Swapping side chains in a minibinder against 3-dehydroquinate dehydratase

A loop proline, touched by three tyrosines of the starting binder, was the landmark of this site on 3-dehydroquinate dehydratase from Rhodobacterales. All structures and outcomes here were predicted by computer, and none was tested experimentally.

Target: MLGFIISEKPGQADAILQRLAQDLIVQGVRLTGAVQETTRLSANQKKSMALHLLPDGPLIGISQDLGPMATGCSLDPDGLEQAVGLMAAALERQPQILLLNKFGKQEAEGRGVRPLIGEALARDIPVLIGVGREKLPLFQAFAGDMAQELPRDLPALLDWCQQHMTV

Starting binder: SLLEEFLEELFVEPDEDYIQYYAKELLEFARKNGISFEEIERELLRMFPENKEFARRVIRAVRRLLQ

Folding the sequences together gives this model.
Amino acid sequence: MLGFIISEKPGQADAILQRLAQDLIVQGVRLTGAVQETTRLSANQKKSMALHLLPDGPLIGISQDLGPMATGCSLDPDGLEQAVGLMAAALERQPQILLLNKFGKQEAEGRGVRPLIGEALARDIPVLIGVGREKLPLFQAFAGDMAQELPRDLPALLDWCQQHMTV
Amino acid sequence: SLLEEFLEELFVEPDEDYIQYYAKELLEFARKNGISFEEIERELLRMFPENKEFARRVIRAVRRLLQ
């Protein structure tokens, strides 16, 4: 089963999926997935982006550090590919659910976490993914009728996970 | 400055998936604070010197909202 939440601003899906993962972990659920974290050093406004692999790491850098005053952030494809490889290995251990923060440009182009979605569904592992509003048409072209939109509401997401996870 | 601080918070996670979100936030901020579109354009290009296409996409989106 494939569920998605629409994210209207950066970090919105990451925040609720992190809270969802915490609740599922407390319930003893075996899960895998990723949420994005951006660190800002206040004095020099240095930014870095990383993926936190669920449940307990590691943290994998996904931005190229261009220095504090350059301020350009670009995706490091090697970091994303490393995270995808770790999650793919975790899927072989048959987790009960896969949580993914974003279907974005990499996924629209057939890369990033997109192959993980197919692998998880083939293993009967439910997937819950965040989709930015501007990428919704591309996500719908990929998912067709198999994806279910869910509200950004933690109790509703917990219910959906409980309904579709295998015991 | 006020604009610089706003831009730093708005673009803490620059993401091309949210161009329309950025444009709406910038326009609202500019209207509340009397900031011209030209100031926004200048600061965006200054903020993203190595990713000017991203800055230009945001600038174009703001311009479209102005009609």

The binder's Tyr18, Tyr21 and Tyr22 lay against that proline, Pro10, while its Asp15, Glu16 and Asp17 paired with target Lys102, Lys105 and Lys135. Each design made swaps in the best binder so far, the reference, and was compared with it.

Glutamine in place of Glu16, with serine in place of Glu50, had no predicted effect on binding. The salt bridge from position 16 to target Lys105 went, but binder Asp17 gained a hydrogen bond to that lysine's backbone, and Ser50 made one to the backbone of target Leu66. Gains may have offset the loss, and the starting binder remained the reference.

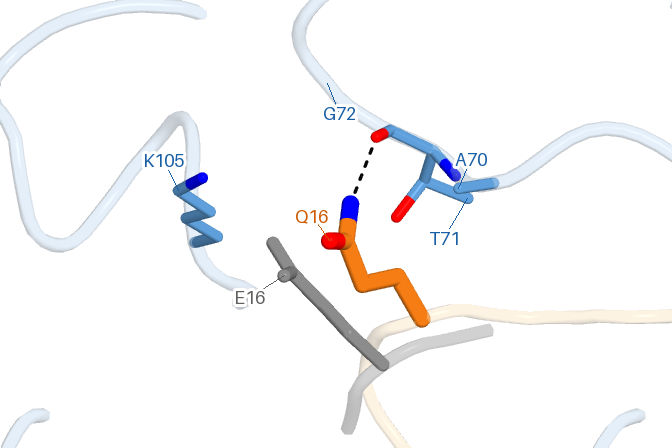
Glutamine in place of Glu16 near target Thr71 and Lys105, with the old side chain gray, the new one orange and target residues blue. In every panel, a dashed line is a polar contact in that particular model; a bond that most other predictions lack is treated as absent in the text.

The next design put asparagine in place of Val12, histidine in place of Asp15 and phenylalanine in place of Asp17, and the computed effect was strongly unfavorable. No reliable binding position emerged. Both aspartates had paired with target Lys102, and Asp17 also with Lys135, so stripping negative charge from this basic patch was a likely cause.

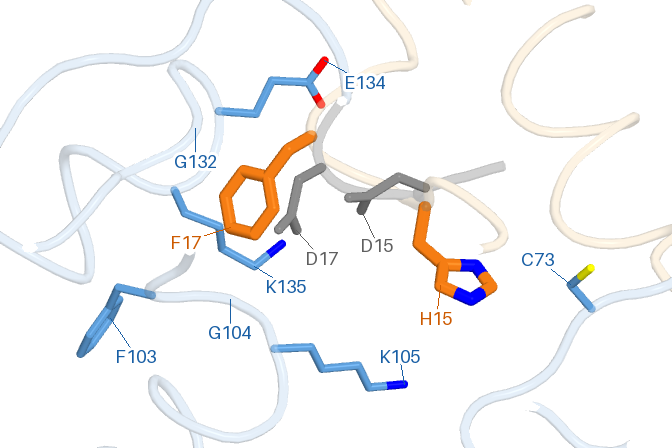
Histidine at 15 and phenylalanine at 17, overlaid on the earlier pose near target Lys105 and Lys135.

With lysine in place of Asp15 and tryptophan in place of Tyr21, predicted affinity stood far below the reference's. The binder's placement became uncertain. A lysine could repel target Lys102, and tryptophan might fit poorly against target Lys9 and Pro10, but the two effects were inseparable.

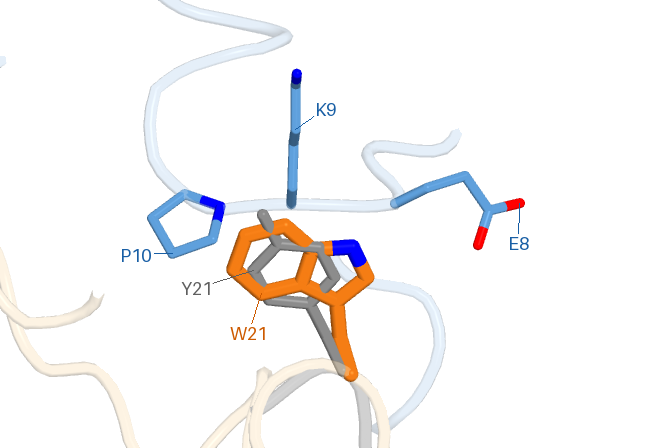
Tryptophan at 21, overlaid on the earlier pose beside target Lys9 and Pro10.

With phenylalanine in place of Pro14 and proline in place of Ile19, the binder was expected to bind more tightly, and this became the reference. Loop position 14, previously without a steady partner, now lay against target Met49 and Cys73, whose sulfur-containing side chains suit an aromatic ring. Pro19, in the second helix, rested on target Glu134, giving up a backbone hydrogen bond. The new nonpolar contact plausibly outweighed this and the binder's lost links from Glu13 to Thr38 and Glu16 to Lys105.

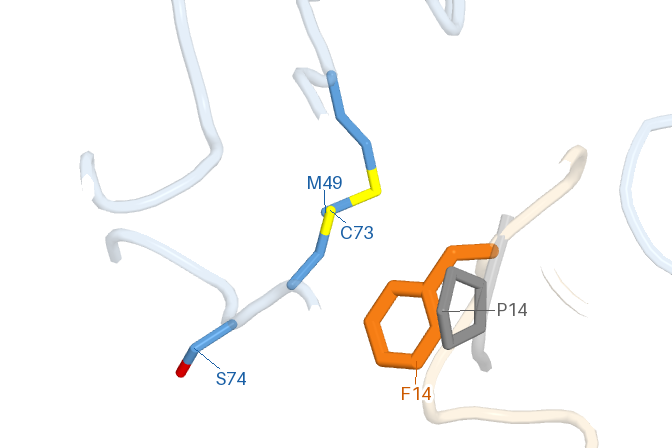
Phenylalanine at 14 beside target Met49, Cys73 and Ser74.

Leucine in place of Glu13 and glutamate in place of Tyr21 made a worse predicted binder, with no dependable pose. Glu13 had only grazed the target, so the likelier cause was losing the ring that covered target Lys9 and Pro10.

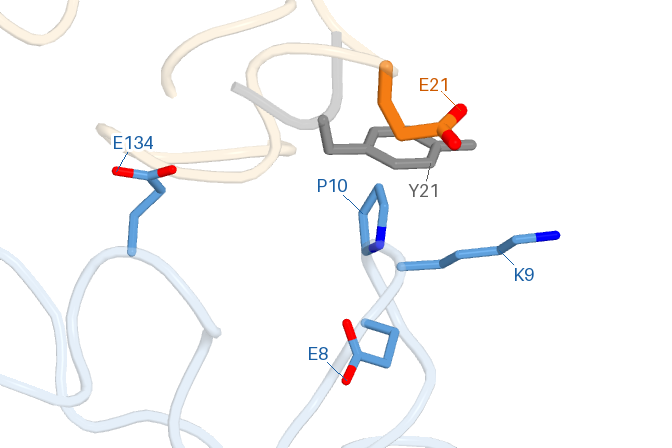
Glutamate at 21 near target Lys9, Pro10 and Glu134.

Arginines in place of Pro19 and Tyr21 strongly disfavored binding in the prediction. Despite the nearby negative charge of target Glu134, no convincing complex formed. Flexible, charged chains were probably poor substitutes for two rings in close contact.

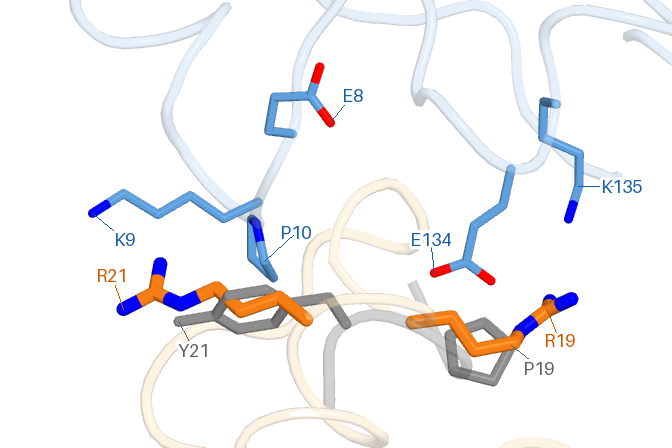
Arginines at 19 and 21, overlaid on the earlier pose near target Pro10 and Glu134.

Leucine in place of Tyr18, with arginine in place of Tyr21, was computed to be very unfavorable and left the pose unresolved. Tyr18 had hydrogen-bonded to target Ser7 and lain along Ser7 through Pro10 and against Gly132. Leucine has neither its hydroxyl nor its flat face, though the arginine might have done the damage alone.

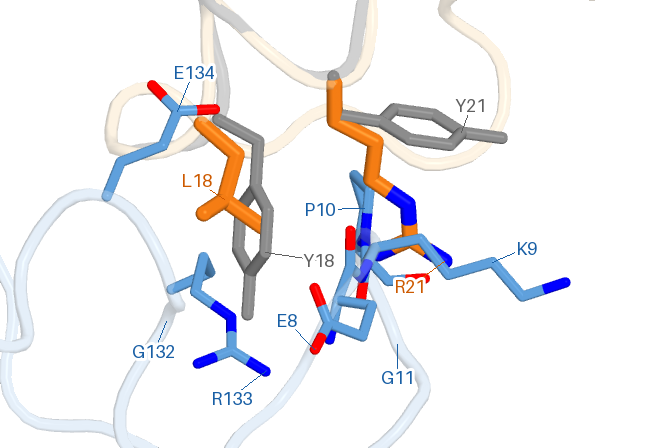
Leucine at 18 and arginine at 21, overlaid on the earlier pose near target Pro10 and Gly132.

For lysine in place of Glu13 and tyrosine in place of Met47, the predicted effect was favorable, and both were carried forward. Tyr47, in the third helix, kept the backbone hydrogen bond and packing with target Thr71 and extended onto Gly72, where the lack of a side chain lets a ring come close. Lys13 only brushed the target. Binder Glu8 also gained a salt bridge to target Lys47, while Asp17 lost its bridge to Lys135.

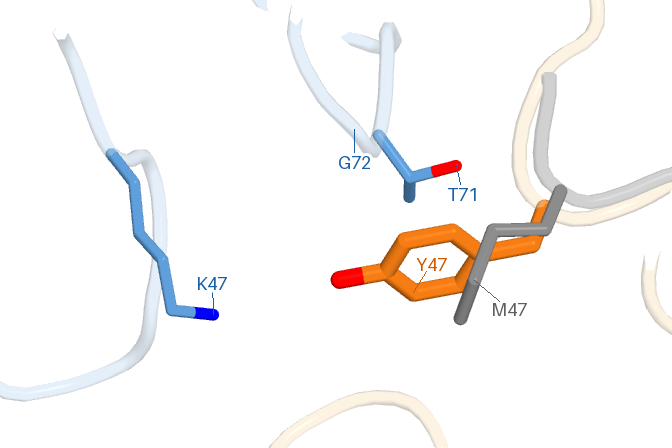
Tyrosine at binder position 47 beside target Lys47, Thr71 and Gly72.

After leucine in place of Val12 and asparagine in place of Glu50, modelled affinity stood about level with the reference's. Leu12 reached target Lys47 and made a backbone hydrogen bond to Thr38, and Asn50 added one to the backbone of target Leu66. These contacts brought no evident gain, and neither swap was kept.

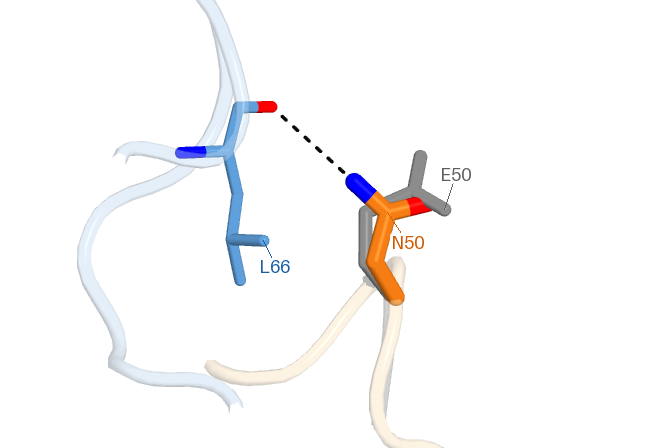
Asparagine at 50 beside target Leu66.

With aspartate in place of Glu8 and asparagine in place of Glu50, the binder was expected to bind about as tightly, so the reference stayed. The shorter acid in the first helix lost its salt bridge to target Lys47, and binder Tyr47 lost part of its hold on Thr71 and Gly72. Asn50's bond to target Leu66 may have compensated.

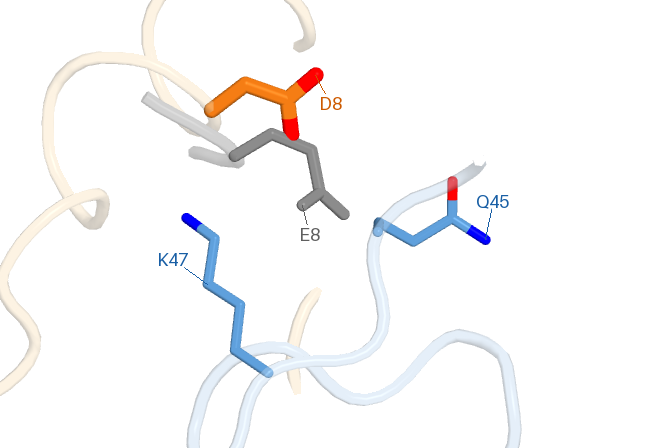
Aspartate at binder position 8 near target Gln45 and Lys47.

Arginines in place of Pro19 and Tyr21, now in the newer reference, gave a much worse predicted binder, again without a settled pose. Pro19 had been making little contact here, which pointed more toward the loss of Tyr21 from target Lys9 and Pro10.

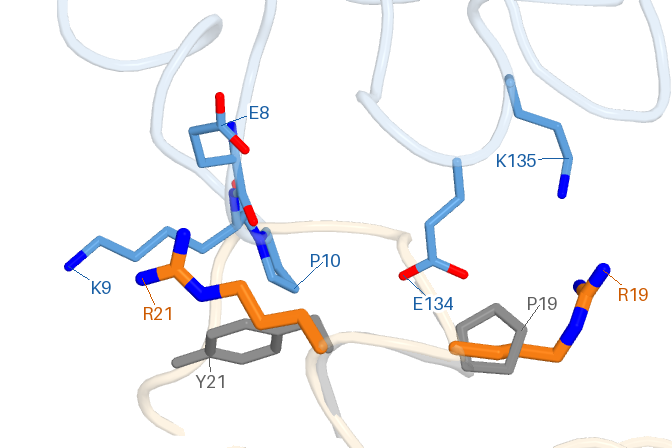
Arginines at 19 and 21, overlaid on the earlier pose beside target Lys9, Pro10 and Glu134.

Aspartate in place of Glu8, leucine in place of Val12 and proline in place of Lys13 favored binding in the calculation, giving a new reference. Asp8 now paired with both Arg40 and Lys47 of the target, Leu12 lay against Thr38 and Lys47, and Pro13 met Pro10. Binder Glu9 also bridged to Arg40, and the Phe14 backbone bonded to Thr38. Asp8 and Leu12 had each appeared in neutral designs, so perhaps the proline stiffened the loop and let them work together.

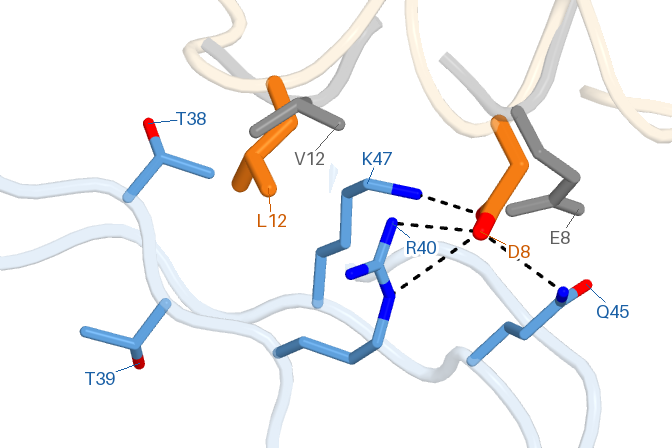
Aspartate at 8 and leucine at 12 near target Thr38, Arg40 and Lys47.

Glutamate in place of Asp15, with phenylalanine in place of Glu16, was predicted to be unfavorable. Glu15 kept the salt bridge to target Lys102, but the longer chain came close to target Asp14. That repulsion may have outweighed Phe16's new contacts with target Met49, Cys73, Ser74 and Leu75.

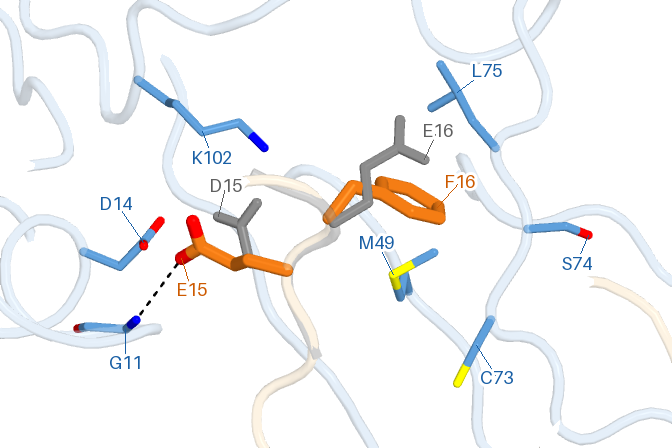
Glutamate at 15 and phenylalanine at 16 near target Asp14, Leu75 and Lys102.

For aspartate in place of Pro13 and proline in place of Phe14, the computed effect was sharply unfavorable. Asp13 bonded to target Thr38, but Pro14 hardly reached Met49 and lost Cys73 along with the backbone bonds to Gln36 and Thr38. Proline has no amide hydrogen to donate, and the loop probably shifted, since binder Asp8 and Glu9 each lost a salt bridge too.

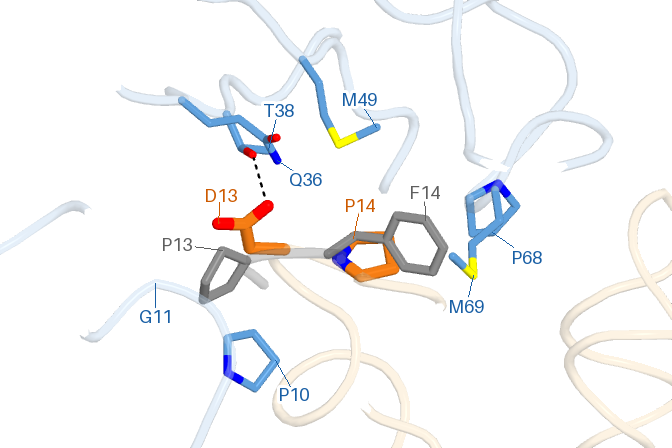
Aspartate at 13 and proline at 14 near target Gln36, Thr38 and Met49.

With arginine in place of Pro49 and glutamate in place of Arg57, predicted affinity stood above the reference's, and both swaps were kept. Arg57, in the fourth helix, had sat near the like charges of target Lys105 and Lys135. Glu57 only skimmed Lys135, as Arg49 did target Met69, so relief of repulsion seemed the likelier explanation.

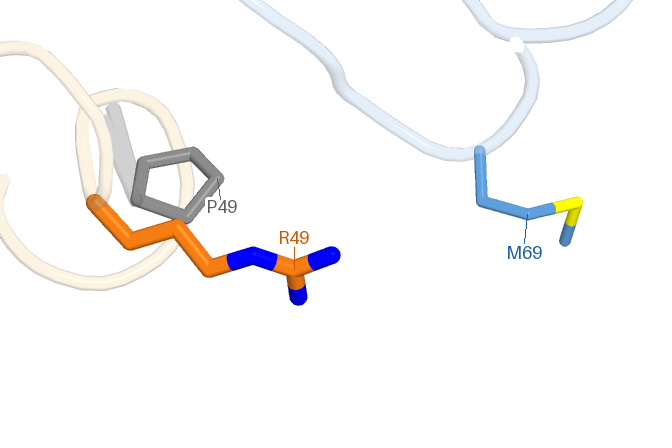
Arginine at binder position 49 near target Met69.

With tyrosine in place of Phe14, threonine in place of Gln20 and tryptophan in place of Tyr22, the binder was expected to bind far less tightly and could not be placed reliably. The original residues had contacted target Met49 and Cys73, Glu134, and Pro10, respectively. An extra hydroxyl, a branched side chain or a larger ring could each have spoiled the fit.

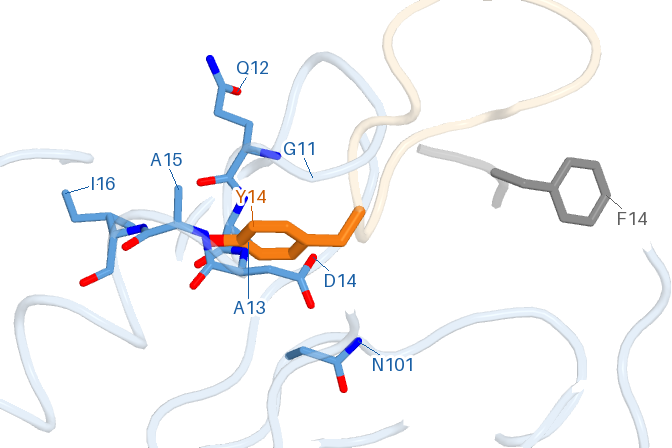
Tyrosine at binder position 14, overlaid on the earlier pose near target Gly11 and Asp14.

Tyrosine in place of Pro13, methionine in place of Phe14 and glutamate in place of Asp17 made a weaker binder by prediction. Tyr13 gained hydrogen bonds to target Asp14 and Gln36, and Glu17 bridged both Lys102 and Lys135. However, position 14 lost its backbone bond to target Thr38, Leu12 left Thr38 and Thr39, and Asp8 released Arg40, suggesting a less well seated loop.

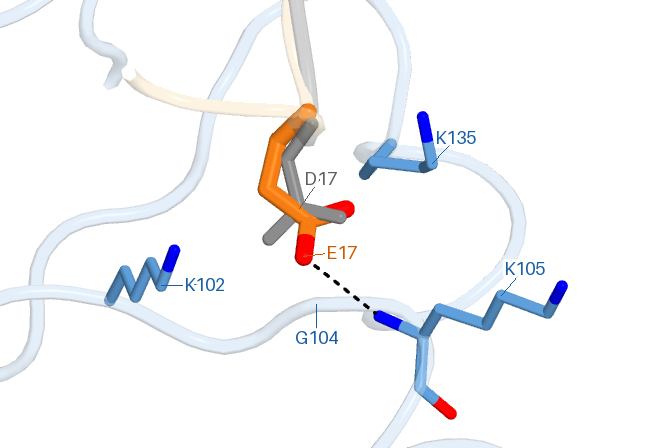
Glutamate at 17 among target Lys102, Gly104, Lys105 and Lys135.

Arginine in place of Lys24 and glutamate in place of Arg56 had a neutral predicted influence on binding and were not kept. Neither position held a steady target contact before or after.

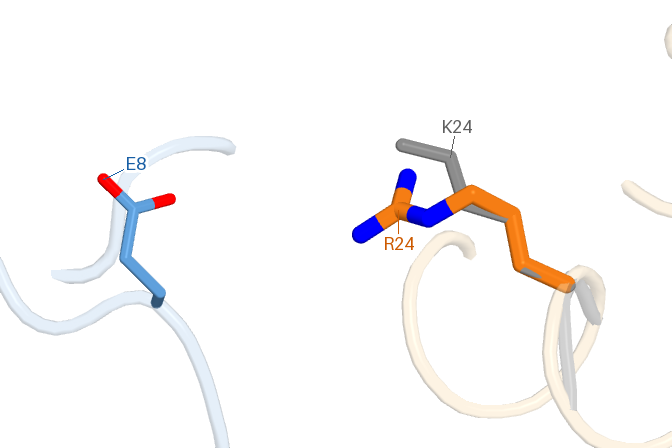
Arginine at 24, shown with target Glu8.

The best design was therefore the one that introduced Arg49 and Glu57. It also carried Asp8, Leu12, Pro13, Phe14, Pro19 and Tyr47, and was predicted to bind far better than the start, with a confidently modelled interface.

Final binder: SLLEEFLDELFLPFDEDYPQYYAKELLEFARKNGISFEEIERELLRYFRENKEFAREVIRAVRRLLQ

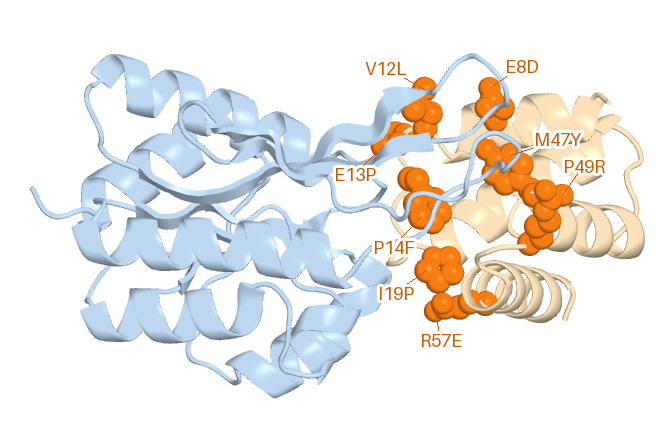
The final complex, target pale blue and binder pale orange, with side chains that differ from the start as orange spheres.

The predictions favored tyrosines at binder positions 18, 21 and 22 around target Pro10, phenylalanine at 14 against Met49 and Cys73, and tyrosine at 47 over Thr71 and Gly72. They favored aspartates at 15 and 17 for target Lys102 and at 8 for Arg40 and Lys47, with Leu12 and Pro13 in the intervening loop and Gln20 against Glu134. Since swaps came in groups, each assignment remains an inference. They argued against positive charge facing the target's lysines, a longer acid near its Asp14, replacing the tyrosines around Pro10, and buying new contacts at the expense of the binder loop's hold on Thr38.